# Substitutions in a minibinder against a bacterial nucleotidyltransferase domain-containing protein

The target was a bacterial nucleotidyltransferase domain-containing protein.

Target sequence: MKRIEDIDTGLKPQVIAAIRGVLLEYPEIESAILYGSRATGQWRRASDIDLTLTGKSLTYARLCEIDYELDELLLPWKIDLSILHQIKNPELVRRIEIDGVLLYEAHTKDETVTPSVSGNTS

Starting minibinder: SLRRILRRILRRIVRIFRFFRRVYEYYREYFRRRGIPPDSPPGRLLKLIQNFLDDFAYQLEYFWDYFKRINNEEILLIMVIFFAFLL

Structure prediction before any mutation:
């Protein structure tokens, strides 16, 4: 899956960092996948942010809490938030798998990891 | 505080902008369902509204980014200019 750093989503790094900051507060979240027009590069400045979360411990109640905290960022765009394994439309799931961009991934606790690159470094 | 006041103003503006975006999205989908051509007069009007919303979203993103970076003294200056502008 592509990483957010490799794709032009039209979102400034400060915006991405703000979203990640909210998601970090919820250990139930294993990853967050951006999809839709921003993930395919077909975005406009006013495009929504389509975001789906992965994590087997995620509940609808937690999703509502996360949605509230993301709304409090006061970004001009609405974040359309969902839980990937609860999406019933198989066409949408396949599109997310093909076009999805990894925005957030819960940090592994492996302290011996060599962080040589988070993406492309020369 | 002054930052808290600016945050309330930003919240109001963002909520209004998101509401207009929802209204726009409704009519865009309606036009698609009805098969209204993008080249027709109503289709061109919808495109102009889209461009305006895109420009406004860009300005809001700029303001949001600026608001997160500015200090309290710069906020005070902005409020003085804004107040003077209302005179």
């Amino acid at each position: 899956m592509k990483r957010i750093e490799d794709i032009d989503t039209g979102l400034k790094p400060q915006v991405i960092a703000a979203i990640r900051g909210v998601l970090l507060e919820y250990p139930e979240i294993e990853s967050a996948i951006l999809y839709g027009s921003r993930a395919t590069g077909q975005w406009r400045r006013a495009s929504d942010i389509d975001l789906t979360l992965t994590g087997k411990s995620l509940t609808y109640a937690r999703l509502c809490e996360i949605d509230y905290e993301l709304d409090e960022l006061l970004l001009p765009w609405k974040i359309d938030l969902s839980i990937l394994h609860q999406i019933k439309n198989p066409e949408l799931v396949r599109r997310i798998e093909i076009d999805g961009v990894l925005l957030y991934e819960a940090h592994t606790k492996d302290e011996t990891v060599t962080p040589s690159v988070s993406g492309n470094t020369s | 505080s002054l930052r808290r006041i600016l945050r309330r103003i930003l919240r109001r503006i963002v909520r209004i902008f998101r509401f207009f975006r929802r209204v726009y999205e409704y009519y865009r989908e309606y036009f698609r369902r009805r098969g209204i051509p993008p080249d027709s007069p109503p289709g061109r009007l919808l495109k102009l509204i889209q461009n305006f919303l895109d420009d406004f979203a860009y300005q809001l993103e700029y303001f949001w980014d600026y608001f997160k970076r500015i200090n309290n003294e710069e906020i005070l200056l902005i409020m003085v200019i804004f107040f003077a502008f209302l005179l």

All structures and binding outcomes described here were computed, not measured.

(1) The binder substitution E61R was predicted to destabilize the complex severely, so the starting design remained the reference. Glu61, in the binder's second helix, had packed against target Lys12 and Trp77. Arginine presumably brought an unwelcome positive charge near that lysine, although the candidate could not be placed reliably enough to tell.

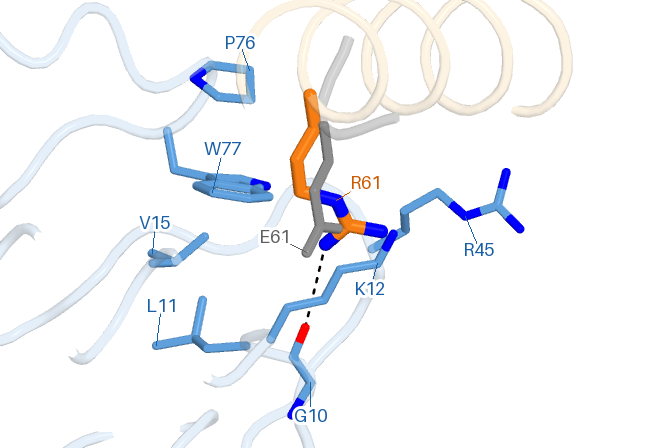
E61R near target Lys12 and Trp77, with the old side chain in gray, the new one in orange and target residues in blue. Throughout, dashed lines are the polar contacts of just the one model drawn; the text follows the consensus of the predictions, so the two can differ.

(2) Together, R15Y, Q50W, Y62W and D65S were expected to reduce affinity greatly. Binder Arg15 and Asp65 had formed salt bridges with target Asp71 and Lys12, Gln50 had hydrogen-bonded to target Arg44, and Tyr62 had only grazed Lys12. No dependable pose emerged, but neutral tyrosine and serine could not have kept the salt bridges.

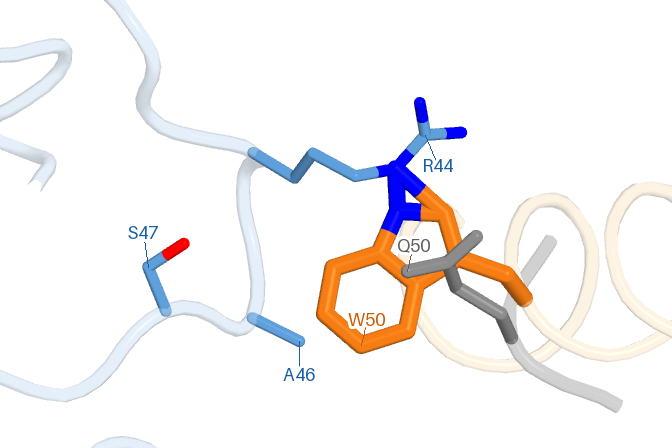
Q50W beside target Arg44, Ala46 and Ser47.

(3) The candidate carrying R11H, R18E, D54A and E61D underperformed badly in silico, and its binding mode was unresolved. Arg11 and Arg18, in the binder's first helix, had paired with target Glu72 and Asp71, while Asp54 had hydrogen-bonded to the backbone of target Ala46. Reversing the charge opposite Asp71 was one plausible cause.

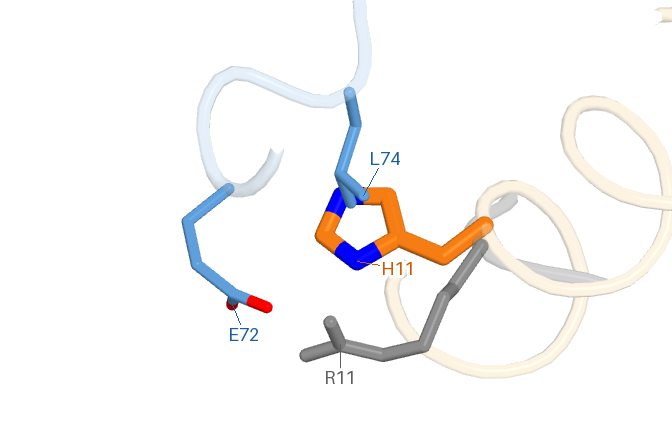
R11H near target Glu72 and Leu74, with the candidate laid onto the reference pose.

(4) R15K, F17D, R18E and E61G were jointly predicted to destabilize the complex strongly, leaving no credible pose. Lysine preserved the charge facing target Asp71, but Glu18 again opposed it. Aspartate replaced a phenylalanine that had rested on target Pro76, and glycine, a poor helix former, removed the side chain at position 61.

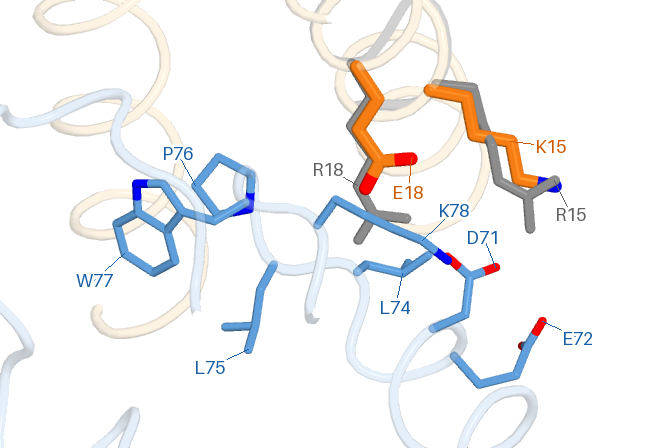
R18E and R15K near target Asp71, Glu72 and Leu75, with the candidate laid onto the reference pose.

(5) A large reduction in affinity was expected from L10I, D54E, A57S and L60K. Binder Leu10 and Leu60 had packed on target Leu74 and Pro76, and Asp54 and Ala57 had lain against the target loop around Arg45. The new arrangement was uncertain; a charge beside Pro76 or larger side chains against that loop may have fitted poorly.

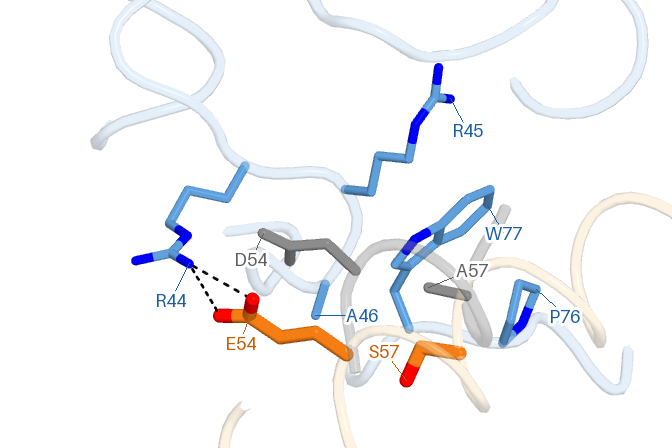
D54E and A57S near target Arg44, Arg45 and Ala46.

(6) With R7K, L10Y, L60Q and Y62W, the candidate underperformed the reference in silico and lacked a trustworthy pose. Binder Arg7 had engaged both the side chain and backbone of target Glu72 while lying against Leu74. Lysine offers fewer hydrogen-bond donors, and the substitutions at 10 and 60 made two nonpolar contacts more polar, any of which could have contributed.

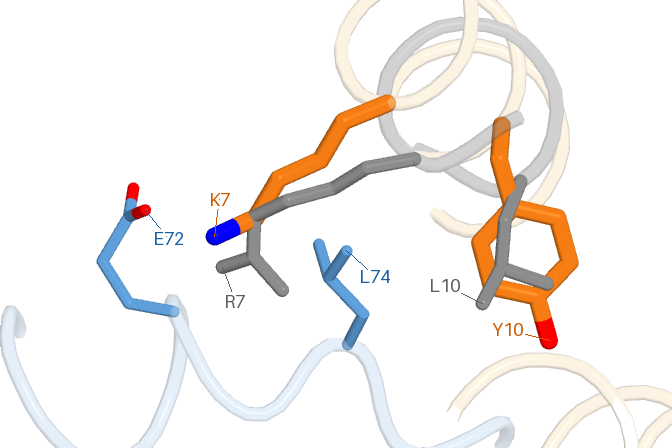
R7K and L10Y near target Glu72 and Leu74.

(7) W64S alone was predicted to destabilize the complex drastically. Binder Trp64 had packed against target Gln14, Val15, Ala18 and Leu75 and hydrogen-bonded to the Leu73 backbone. Serine is far too small to span that surface, which probably explained why no convincing pose remained.

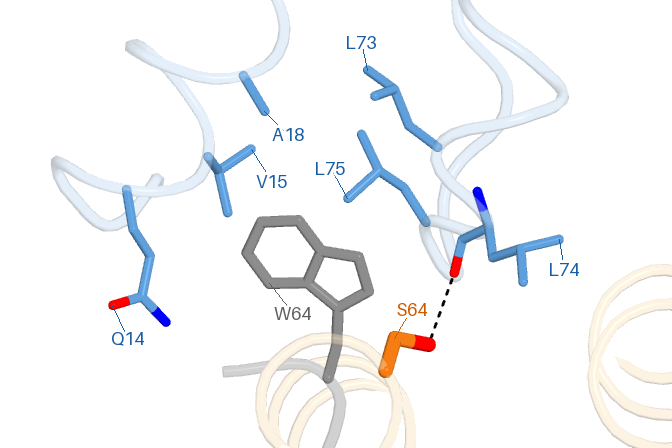
W64S among target Gln14, Val15, Ala18, Leu73 and Leu75.

(8) The combination of F17H, R18K, L60M and E61Y was expected to reduce affinity sharply, and its placement was unreliable. It altered both binder residues resting on target Pro76, along with Glu61. Lysine at 18 retained a positive charge but may have been unable to reach target Asp71 and the Leu75 backbone simultaneously, as arginine had.

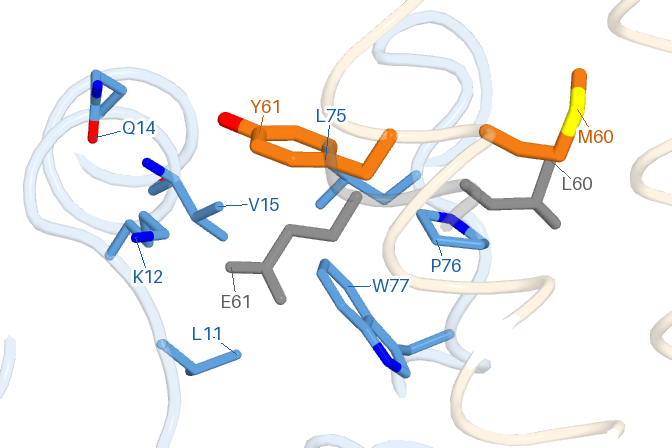
E61Y and L60M near target Lys12, Pro76 and Trp77.

(9) V14T, R15N, R18Y and Y62L together underperformed in silico, again without a settled pose. The candidate gave up both arginines paired with target Asp71 and added a hydroxyl where binder Val14 had touched target Leu74. The individual effects could not be separated.

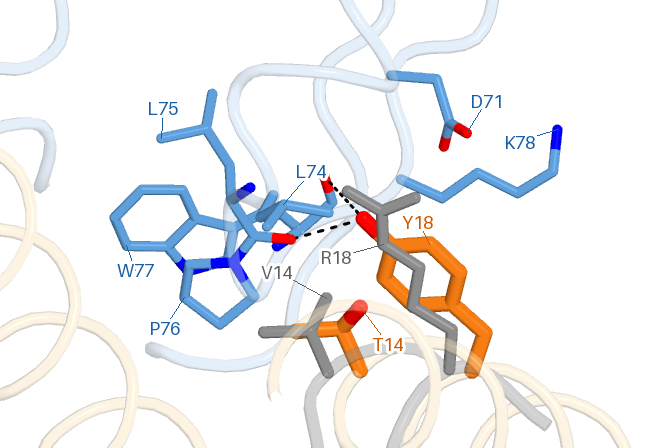
R18Y and V14T near target Asp71, Leu74 and Leu75.

(10) On its own, V14T was predicted to destabilize the complex greatly, with no reliable pose. Threonine resembles valine in shape, so the loss suggested that polarity was unwelcome beside target Leu74. The contacts did not explain why the preceding candidate, which included this substitution, had suffered less.

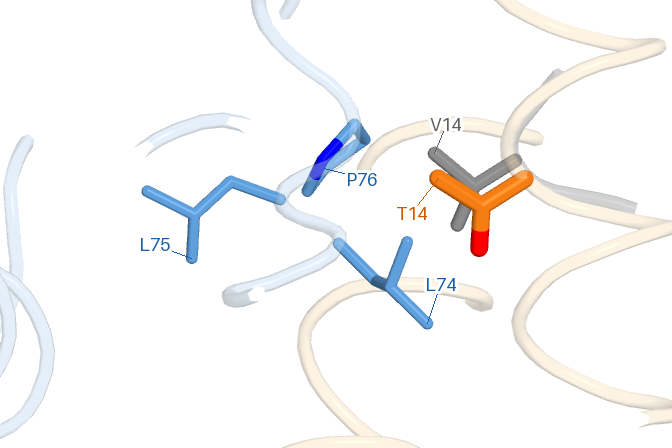
V14T beside target Leu74, Leu75 and Pro76.

(11) R7Y, R18K, A57V and E61W were expected to reduce affinity substantially. The candidate, which could not be positioned with confidence, lacked the binder's Arg7 salt bridge to target Glu72. It also added bulk where Ala57 had met target Arg45 and Ala46 and where Glu61 had met Lys12 and Trp77, possibly crowding both sites.

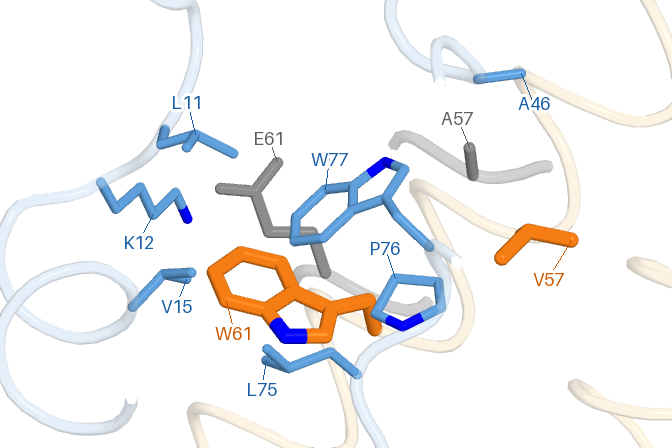
E61W and A57V near target Lys12, Ala46 and Trp77, with the candidate laid onto the reference pose.

(12) The single substitution E61M underperformed by a wide margin in silico and yielded no clear binding mode. Methionine could in principle have packed on target Trp77, but it lacks a negative charge to complement Lys12. Since the candidate containing the shorter Asp61 had also fared poorly, albeit with other changes, both the charge and reach of glutamate may have mattered.

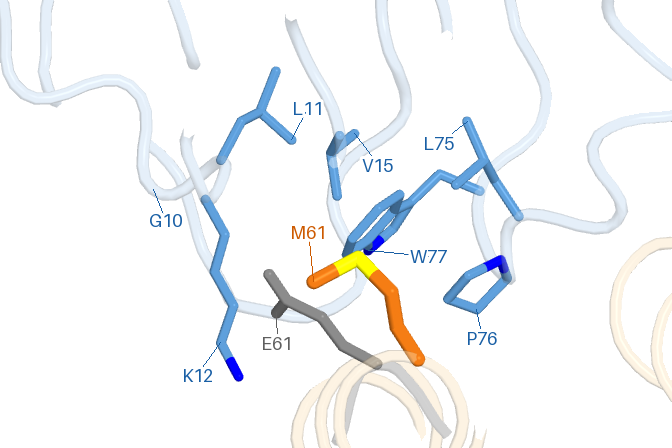
E61M near target Lys12 and Trp77, with the candidate laid onto the reference pose.

(13) F20L was predicted to stabilize the complex greatly, and this candidate became the reference. Neither side chain at this first-helix position made steady contact with the target. Elsewhere, binder Phe17 gained packing on target Ala46 and Arg18 gained hydrogen bonds to the Pro76 and Trp77 backbones, while Val14 lost contact with Leu74. The effect was probably indirect, perhaps through how the helices settled.

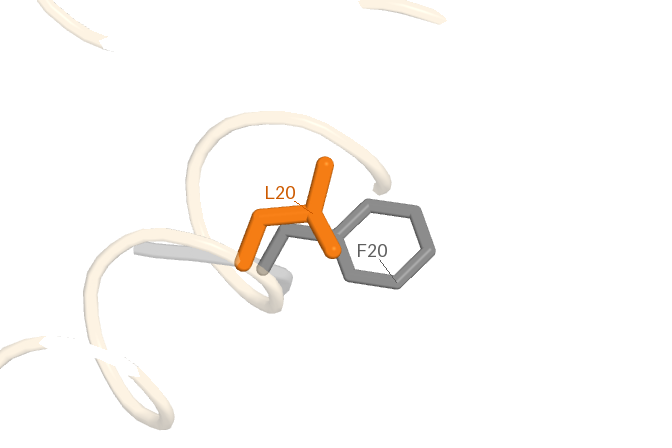
F20L, with no target residue close enough to be drawn.

(14) Relative to the new reference, R7H with Q50E was expected to reduce affinity considerably. Binder Gln50 had packed on target Arg44, which glutamate might have complemented, but the shorter, mostly neutral histidine was unlikely to reproduce the bonds from Arg7 to target Glu72. With the pose undetermined, neither substitution could be singled out.

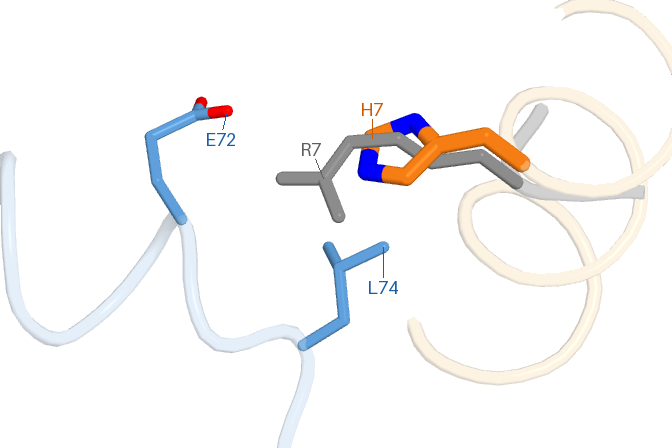
R7H near target Glu72 and Leu74.

(15) A strong destabilization of the complex was predicted for R7F, R11F, F17L and L60Q. No secure pose was found. Phenylalanines might have packed on target Leu74, but they could not replace the two salt bridges to Glu72, and the other substitutions changed binder side chains covering target Pro76.

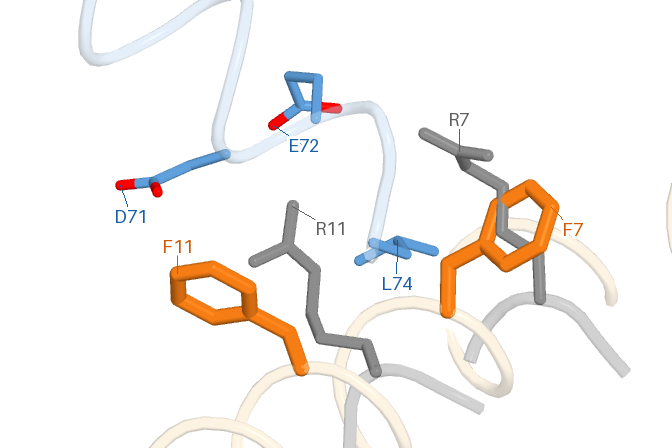
R11F and R7F near target Asp71, Glu72 and Leu74.

(16) Y58E with D65E outperformed the reference in silico, and both were carried forward. Binder Glu58 kept the packing that tyrosine had made on target Arg45 and added a salt bridge to it. Asp65 had only brushed target Lys12 and Gln14 in the reference, whereas the longer Glu65 paired with Lys12 and packed on Gln14. Either improved charge pairing could have accounted for the gain.

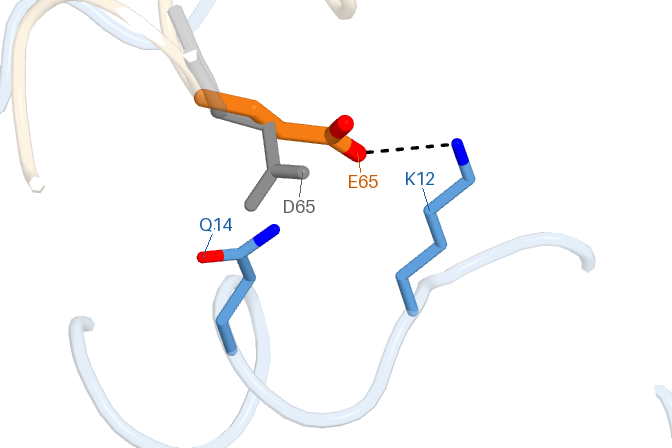
D65E beside target Lys12 and Gln14.

(17) L10M, R21Q, A57R and E58D were expected to reduce affinity markedly and were not retained. Binder Met10 scarcely reached target Leu74, and Gln21 lost arginine's salt bridge to target Asp48 and hydrogen bond to the Ala46 backbone. Arg57 lay against target Ala46, Pro76 and Trp77, leaving Arg45, with which Asp58 kept a salt bridge but no packing. Binder Phe17 also left Ala46, and Val14 shifted from target Leu75 and Pro76 to Leu74. Salt bridges gained from binder Arg15 to target Asp71 and from binder Glu25 to target Arg44 evidently did not compensate.

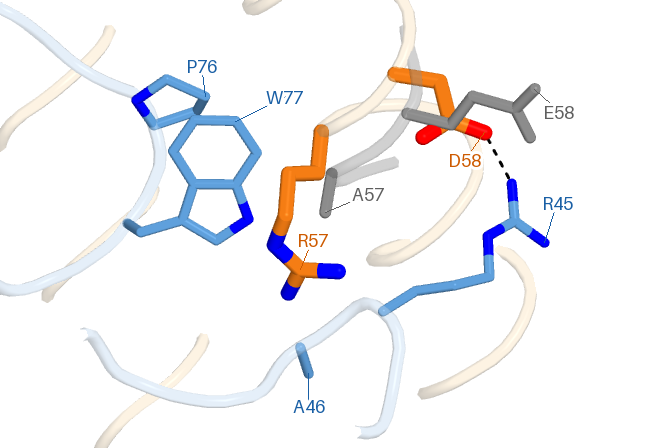
A57R and E58D near target Arg45, Ala46, Pro76 and Trp77.

(18) V14I, K47E, I49V and N51D were together predicted to stabilize the complex, and all were kept. Binder Ile14 packed on target Leu74 and Pro76, where valine had met Leu75 and Pro76. Glu47 removed a positive charge near target Arg44 while hardly touching it, and Asp51 turned a hydrogen bond with that arginine into a salt bridge. Position 49 made no steady target contact before or after. Binder Gln50 also regained its hydrogen bond to Arg44, and Trp64 added packing on Leu74. Better charge matching was a plausible, though unisolated, contributor.

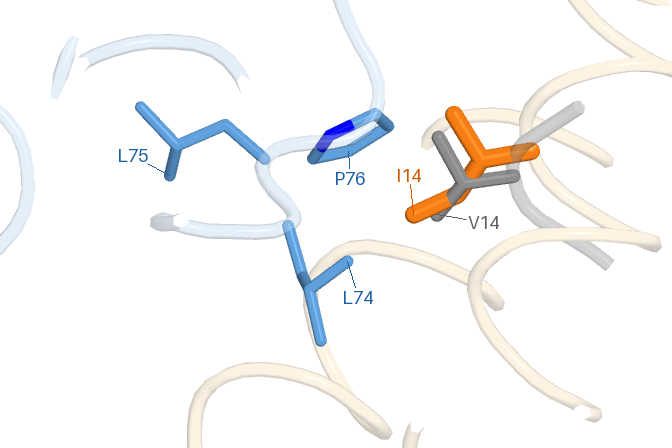
V14I beside target Leu74, Leu75 and Pro76.

This last candidate was the best overall, combining V14I, F20L, K47E, I49V, N51D, Y58E and D65E. It far outperformed the starting design in silico and had a confidently predicted interface.

Final minibinder: SLRRILRRILRRIIRIFRFLRRVYEYYREYFRRRGIPPDSPPGRLLELVQDFLDDFAEQLEYFWEYFKRINNEEILLIMVIFFAFLL

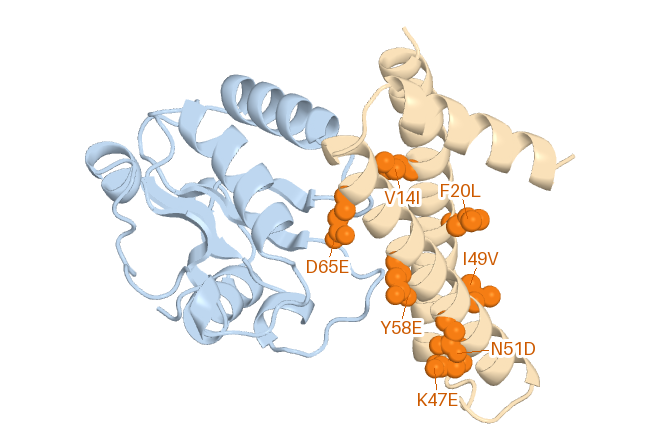
The whole final complex, with the target in pale blue, the binder in pale orange and the side chains that differ from the starting design as orange spheres.

The predictions favored a binder with basic residues on its first helix, acidic residues on its second and nonpolar contacts on both. Arginines at binder positions 7, 11, 18 and 21 met target Glu72, Asp71 and Asp48, with Arg22 also reaching Asp48. Acidic side chains at 51, 54 and 58 complemented target Arg44 and Arg45, and glutamates at 61 and 65 lay by Lys12. Binder Leu10, Ile14, Phe17 and Leu60 covered target Leu74 and Pro76, small Ala57 fitted against Ala46, and Trp64 spanned the surface around Val15 and Leu75. Away from the interface, leucine was preferred to phenylalanine at 20.

Single substitutions argued most directly against shrinking Trp64, making position 14 polar, or putting arginine or methionine at 61. Combined substitutions suggested, less firmly, avoiding replacement of the arginines at 7, 11, 18 and 21, polar groups against target Pro76, and positive charge near target Arg44.